# Fitting a minibinder to the oily and acidic surface of FliW

This site on the flagellar assembly factor FliW, from Armatimonadota, poses a mixed chemical problem. Leucines and aromatic rings lie beside a string of acidic side chains, and much of the surface is loop. A binder has to cover the oily parts without stranding the charged and polar groups around them.

Target sequence: MPLLPGTRFGDVEFADADVIQFEQGLIGFDALKRFLLIPSKEGSAFAWLQSVDEPTLSFLVTDPALFVDEYEPILSESLRVEMRLLDSTPRLLLTTVSIPHGRPEQTSLNLAGPILINVQERIGRQFVVENEAYTIKYRVFSGREIEERPAA

Starting minibinder, 93 residues long: MLEELSPEERKERLRRQIEILRAAAEKLEKENPEAAEQLRRIVSRFEKEIEKIENGGAALTIVMPDKALKAFINALASNSPEGYEAFVEYITN

This is the structural model for those sequences.
């Protein structure tokens, strides 16, 4: 089995079949096309989208349905063709998670740039959603004021 | 790995977690009504997710482990730097 050394998880063993192909890369990382989806500790609802080609690069992702009511971005016809999606084709719809240093209460999801994965074909695509409700910084602890002391 | 639960297993975990959330919301109602309301919105979201699974939707759903859910509940209830940091540490390690 191939070995991916030097990740945040140390040396990661993977099978070629685990690799997800992102022909367009990710936004801002067009040249990085091969990724692994590594669950965070103990089957967490969070996972790391780990670059195979740049071992120091990984992105925390989650299912926005855990936090967001009715997150249903429209998939264009061309995107569906590109992703080989029929109505019944299993797919994951994920977003990146941003955790500002020292400000964990500001943890947010990028709802404007979701990541679609066809789990059978092992292909992925990050695409842009043109919907004003789908912000790039959707706060998972929404509505909470920032406090330096416990409110208890 | 993320997709290893059957639809029935996902629904059962969601149902159990709805009960955890409802109990927490009830306990928080008087002392932290904003957190209680947020937990009830999560309950509604999980109920809708169960309906999607029952209707055979093609989107695969991720179900949070009980420990992660309880850490999220504790972060909301405390509204404190320590609570939020504990949740973040749980999800990133």

Every structure and every change in binding described here is computed, not measured. Each candidate is made from the working design, meaning the best so far, and is compared with it.

## The central loop and helix 2

The first candidate changes Thr61 to Arg, in the binder's central loop between helices 2 and 3. It is predicted to be neither a stronger nor a weaker binder. Threonine only grazes the target's Asp63, while arginine rests against the target's Ala65 and forms no salt bridge. Other contacts come and go, with no clear net benefit, so Thr61 stays.

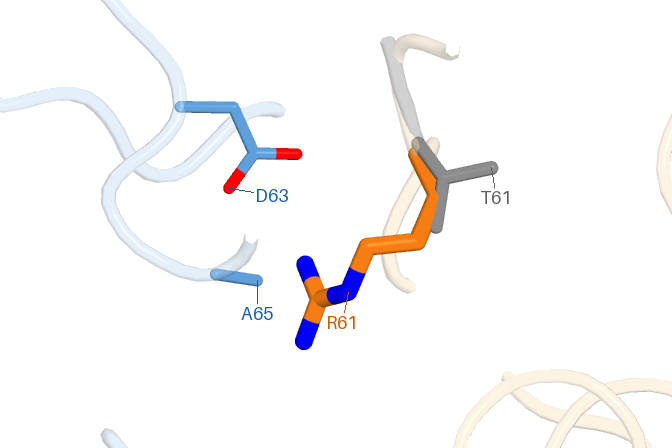
Thr61 to Arg, with the old side chain in gray, the new one in orange, and the target's Asp63 and Ala65 in blue. Dashes in these pictures mark polar contacts in a single prediction; the text follows the consensus of the predictions, so the two can differ.

Were the binder to take on Ile62 to Leu, the expected result would be an improvement in binding. Either loop residue lies against the target's Ala45 and Asp63 and hydrogen bonds to Asp63 through its backbone. Leucine branches farther from the main chain, which may let the loop settle more comfortably. Elsewhere, the binder's Leu2 gains contact with the target's Leu92, and its Pro81 and Tyr84 with the target's Ile146. Leu62 joins the working design.

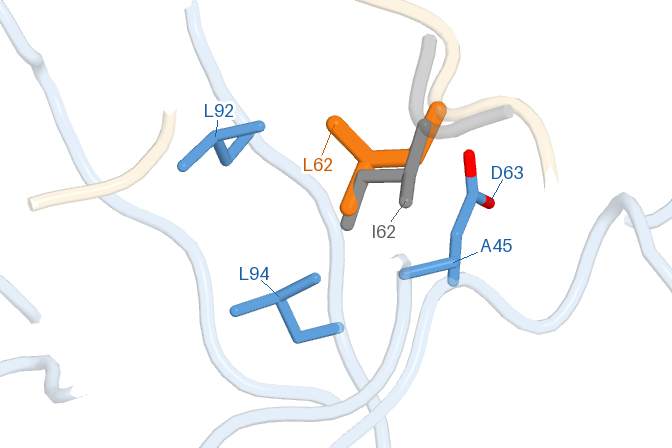
Ile62 to Leu, beside the target's Ala45, Asp63, Leu92 and Leu94.

Arg45 to Glu and Pro65 to Asn are evaluated together, and the computed call is strongly unfavorable. Arg45, on helix 2, forms a salt bridge with the target's Asp69 and hydrogen bonds to the backbone of its Leu66 and Phe67. In the candidate the binder shifts, leaving Glu45 near the like charge of the target's Glu105 and breaking the bridge from binder Lys52 to target Glu72. In the loop, proline's contact with the target's Gly43 gives way to a faint one between asparagine and target Leu66. This pair alone cannot apportion the blame, and both are dropped.

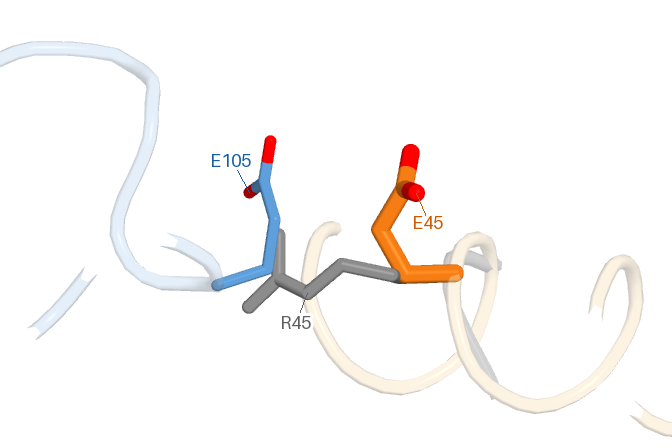
Arg45 to Glu near the target's Glu105, with the old binder laid onto the new pose.

## Helix 3, the loop and the acidic stretch

With Ala75 to Phe, the binder's modelled engagement with the target likely fades sharply. Ala75, on helix 3, sits against the target's Phe141, whereas the new ring finds no lasting partner on the target. Two aromatic rings can pair well, but here there appears to be room for little more than a methyl group. Alanine stays.

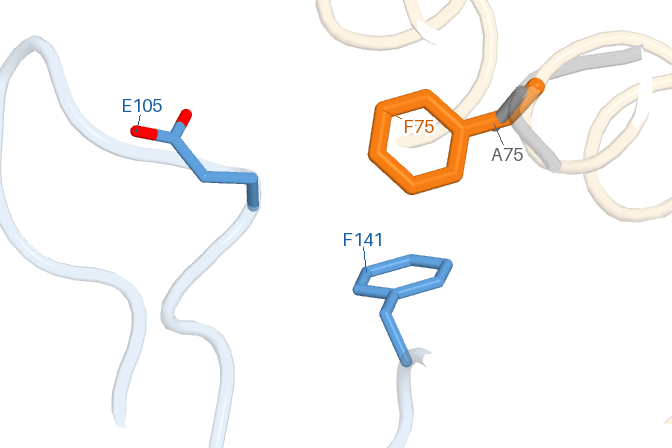
Ala75 to Phe, with the target's Glu105 and Phe141.

The Ala58 to Tyr candidate is predicted to engage the target less strongly than the working design does. This loop alanine nestles against the target's Ser88 and Arg91. Tyrosine keeps those neighbors and also reaches the target's Asp87, so the contacts alone do not explain the loss. Perhaps the bulky ring is awkward beside the backbone hydrogen bonds that tie this loop to Arg91. The mutation is set aside.

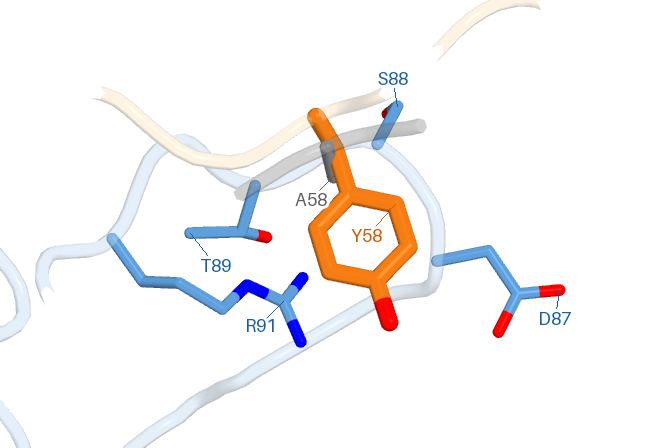
Ala58 to Tyr, with the target's Asp87, Ser88, Thr89 and Arg91.

Another candidate is built from the working design with Arg45 to Glu alone. It is predicted to be by far the weaker binder. Arginine lies along the target from Leu66 to Asp69, donating hydrogen bonds to the backbone and pairing with the aspartate. Glutamate can do neither, and it brings a negative charge close to Asp69. This mutation is therefore enough for a large predicted loss without any change at binder position 65, and Arg45 is retained.

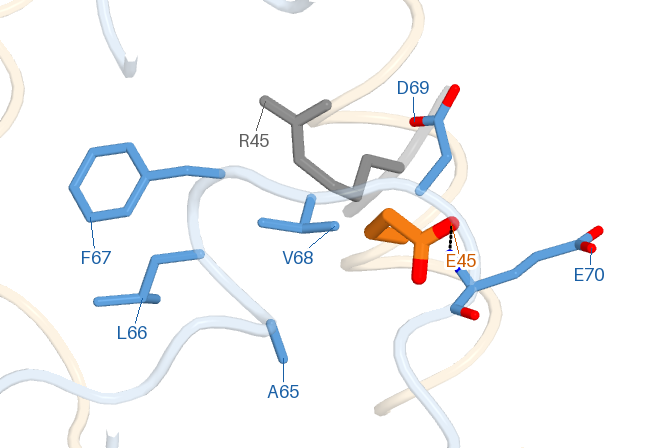
Arg45 to Glu, alongside the target's stretch from Ala65 to Glu70.

Were the loop to take on both Ala58 to Glu and Leu62 to Lys, the computed result would be a large loss of binding. Snug contacts become glancing ones: Glu58 skims the target's Asp87 and Ser88, and Lys62 its Asp63 and Leu92. The binder shifts, and Arg45 loses its hydrogen bond to the target's Phe67. Repulsion from Asp87 and a lysine charge in partly oily surroundings are both plausible causes, but they cannot be separated. Neither mutation is kept.

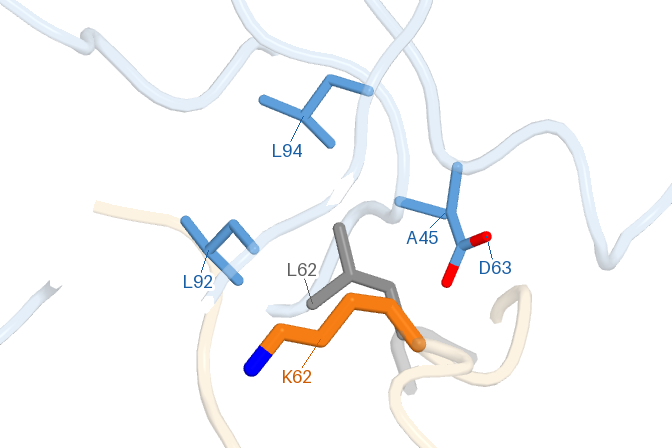
Leu62 to Lys, with the target's Ala45, Asp63, Leu92 and Leu94.

## Around the target's Phe141 and Arg91

Ala75 to Lys and Phe87 to Leu are assessed as a pair, and the prediction is strongly unfavorable. In the working design both residues touch the target's Phe141, and Phe87, on helix 4, also meets its Phe46. The candidate cannot be placed reliably on the target, so its contacts are unknown. Crowding by lysine would fit the result for phenylalanine at position 75, though losing the ring at 87 could matter too. Both are discarded.

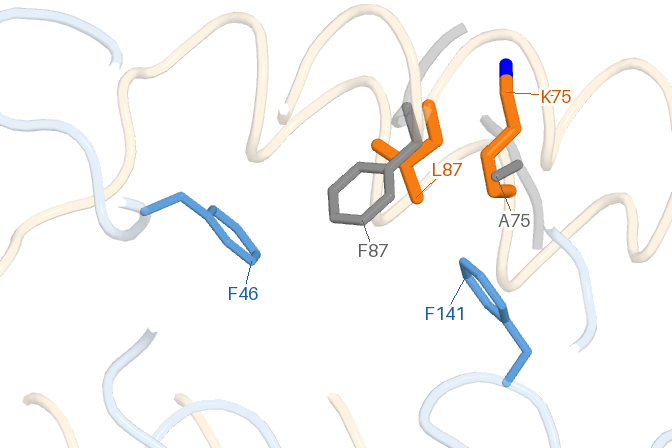
Phe87 to Leu and Ala75 to Lys, with the target's Phe46 and Phe141.

With Tyr84 to Glu, predicted engagement likely weakens. On helix 4, tyrosine lies against the target's Pro104, Glu105, Phe141 and Ile146. Glutamate gives up Ile146 and gains a salt bridge to the target's Arg144, but it also sits near the negative Glu105. The bridge apparently fails to repay the cost of putting a charge among oily groups and beside another acid. The working design is unchanged.

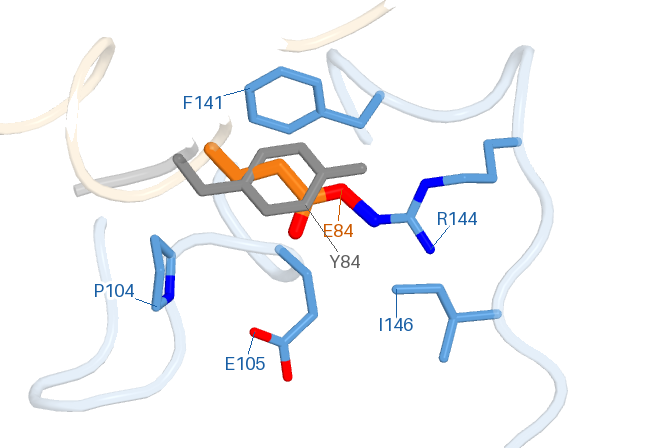
Tyr84 to Glu, with the target's Pro104, Glu105, Phe141, Arg144 and Ile146.

The Ala59 to Pro candidate is expected to hold the target less strongly than the working design. Either residue only brushes the target's Arg91, but with proline the neighboring binder residue, Ala58, loses its close fit against that arginine. Proline restricts backbone angles, so it may bend this loop away from its preferred shape. Ala59 remains.

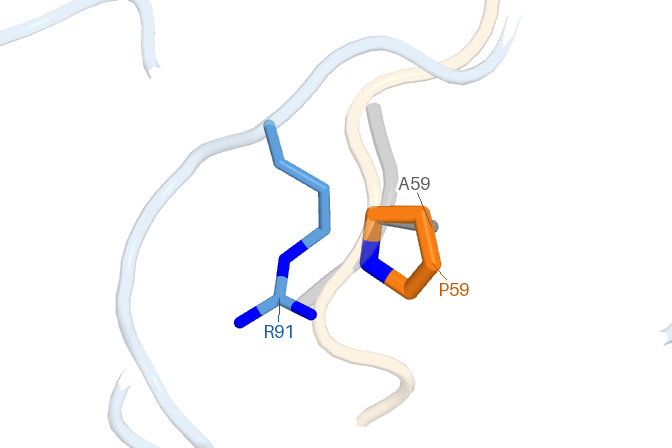
Ala59 to Pro, next to the target's Arg91.

A candidate carrying Tyr84 to Met is built next. It is predicted to be the stronger binder. Methionine keeps contact with the target's Pro104, Glu105 and Phe141, though not Ile146. Being flexible and uncharged, it may fit better than a rigid ring while avoiding glutamate's repulsion. The binder's Met64 also gains contact with the target's Phe46 and Leu66, but that happens with Glu84 too, so it cannot be the whole explanation. Met84 is carried forward.

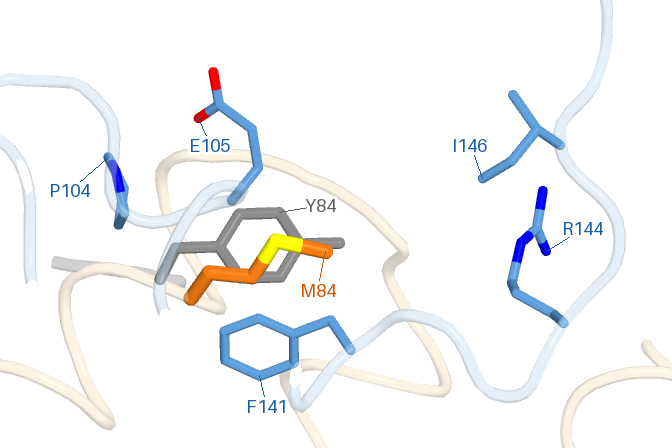
Tyr84 to Met, with the target's Pro104, Glu105, Phe141, Arg144 and Ile146.

## Along helix 2 and the end of helix 4

Were the binder to take on Lys48 to Arg, the modelled result would be a loss of binding. Lysine, on helix 2, forms a salt bridge with the target's Glu70, while arginine turns to its Asp69. The binder's Arg45 already serves Asp69, so the swap may crowd positive charge at one acid and neglect the other. Lys48 stays.

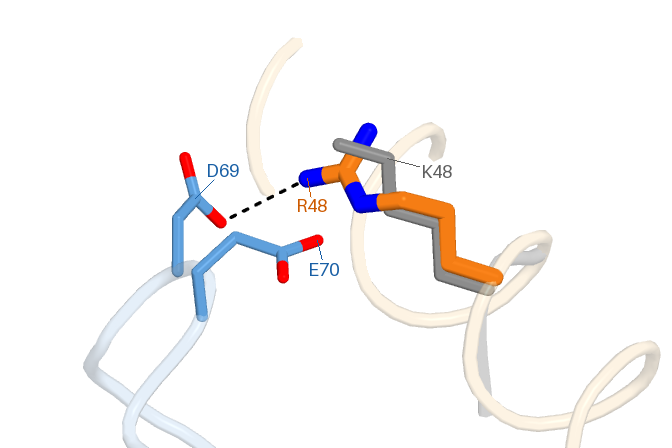
Lys48 to Arg, with the target's Asp69 and Glu70.

Ile42 to Met and Glu49 to Gln, both on helix 2, are evaluated together, and the computed call is favorable. Isoleucine has no consistent contact with the target, and methionine just reaches its Leu66. Position 49 grazes the target's Ala65 before and after. The binder's Arg45 gains close contact with target Asp69, while its Val88 loses touch with target Pro104. Removing a negative charge near an acidic surface could help, as could methionine's reach, but neither can be credited alone. Both enter the working design.

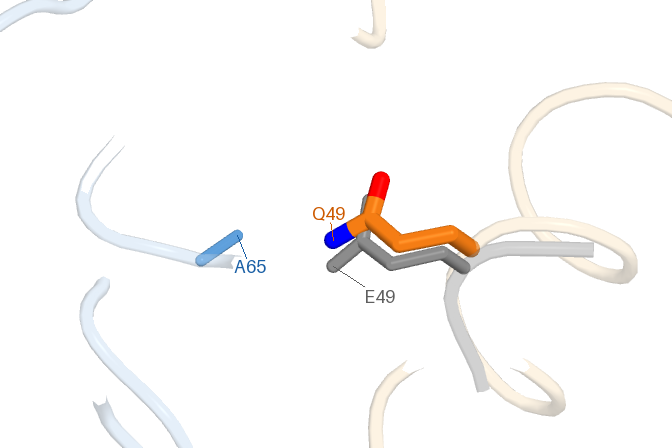
Glu49 to Gln, near the target's Ala65.

With Arg13 to His and Tyr90 to Asn, predicted engagement likely remains steady. Position 13, on helix 1, has no regular partner on the target in either form. On helix 4, tyrosine's light touch on the target's Ser40 and Glu42 becomes an equally light one between asparagine and target Lys41. Both positions seem peripheral, and the pair is not adopted.

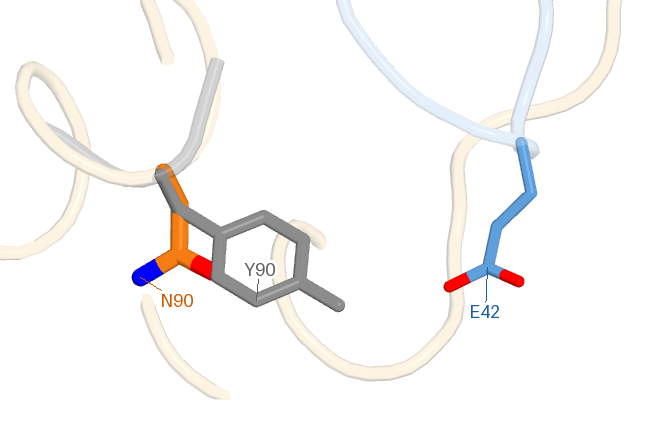
Tyr90 to Asn, near the target's Glu42.

The candidate with Pro65 to Val and Ile91 to Val is predicted to engage the target about as strongly as the working design. The loop contact at position 65 moves from the target's Gly43 to its Ser44. On helix 4, Val91 keeps the target's Phe46, loses its Leu60, and adds a backbone hydrogen bond to its Ser40. These small trades may cancel, and the working design stands.

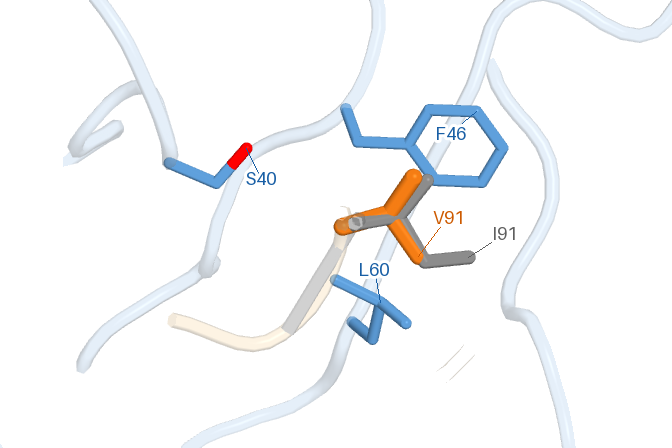
Ile91 to Val, with the target's Ser40, Phe46 and Leu60.

## The whole interface

The best design combines Ile42 to Met, Glu49 to Gln, Ile62 to Leu and Tyr84 to Met. It is predicted to bind far better than the starting design, and its interface is modelled with confidence.

Final sequence: MLEELSPEERKERLRRQIEILRAAAEKLEKENPEAAEQLRRMVSRFEKQIEKIENGGAALTLVMPDKALKAFINALASNSPEGMEAFVEYITN

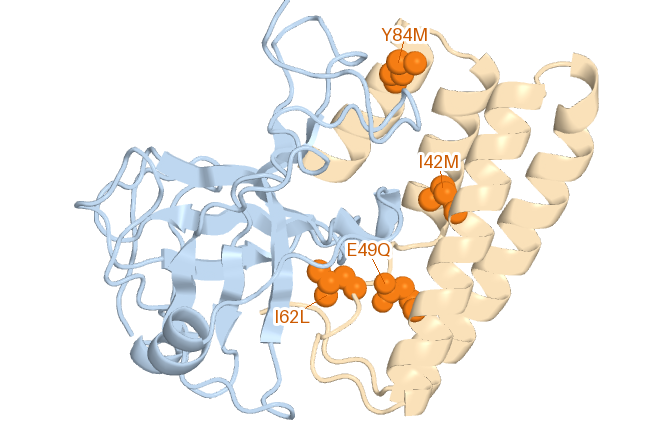
The final complex, with the target in pale blue, the binder in pale orange, and the side chains that differ from the start as orange spheres.

On the binder's helix 2, the predictions favor precisely placed positive charges: Arg45 for the target's Asp69 and nearby backbone, and lysine rather than arginine at 48 for its Glu70. Binder Lys52, never varied, pairs with target Glu72. Met42 and neutral Gln49 are favored as a pair.

In the central loop, they favor alanine at 58 and 59, where the binder's backbone runs along the target's Arg91, and leucine at 62. Around the target's Phe141, they favor a fitted hydrophobic cover, with small Ala75 and flexible Met84 alongside the binder's Phe72, Leu76 and Phe87. Binder positions 13, 61, 65, 90 and 91 appear to tolerate at least some change.

The predictions argue against acids at binder positions 45 and 84, bulky rings at 58 and 75, proline at 59, and charges introduced together at 58 and 62.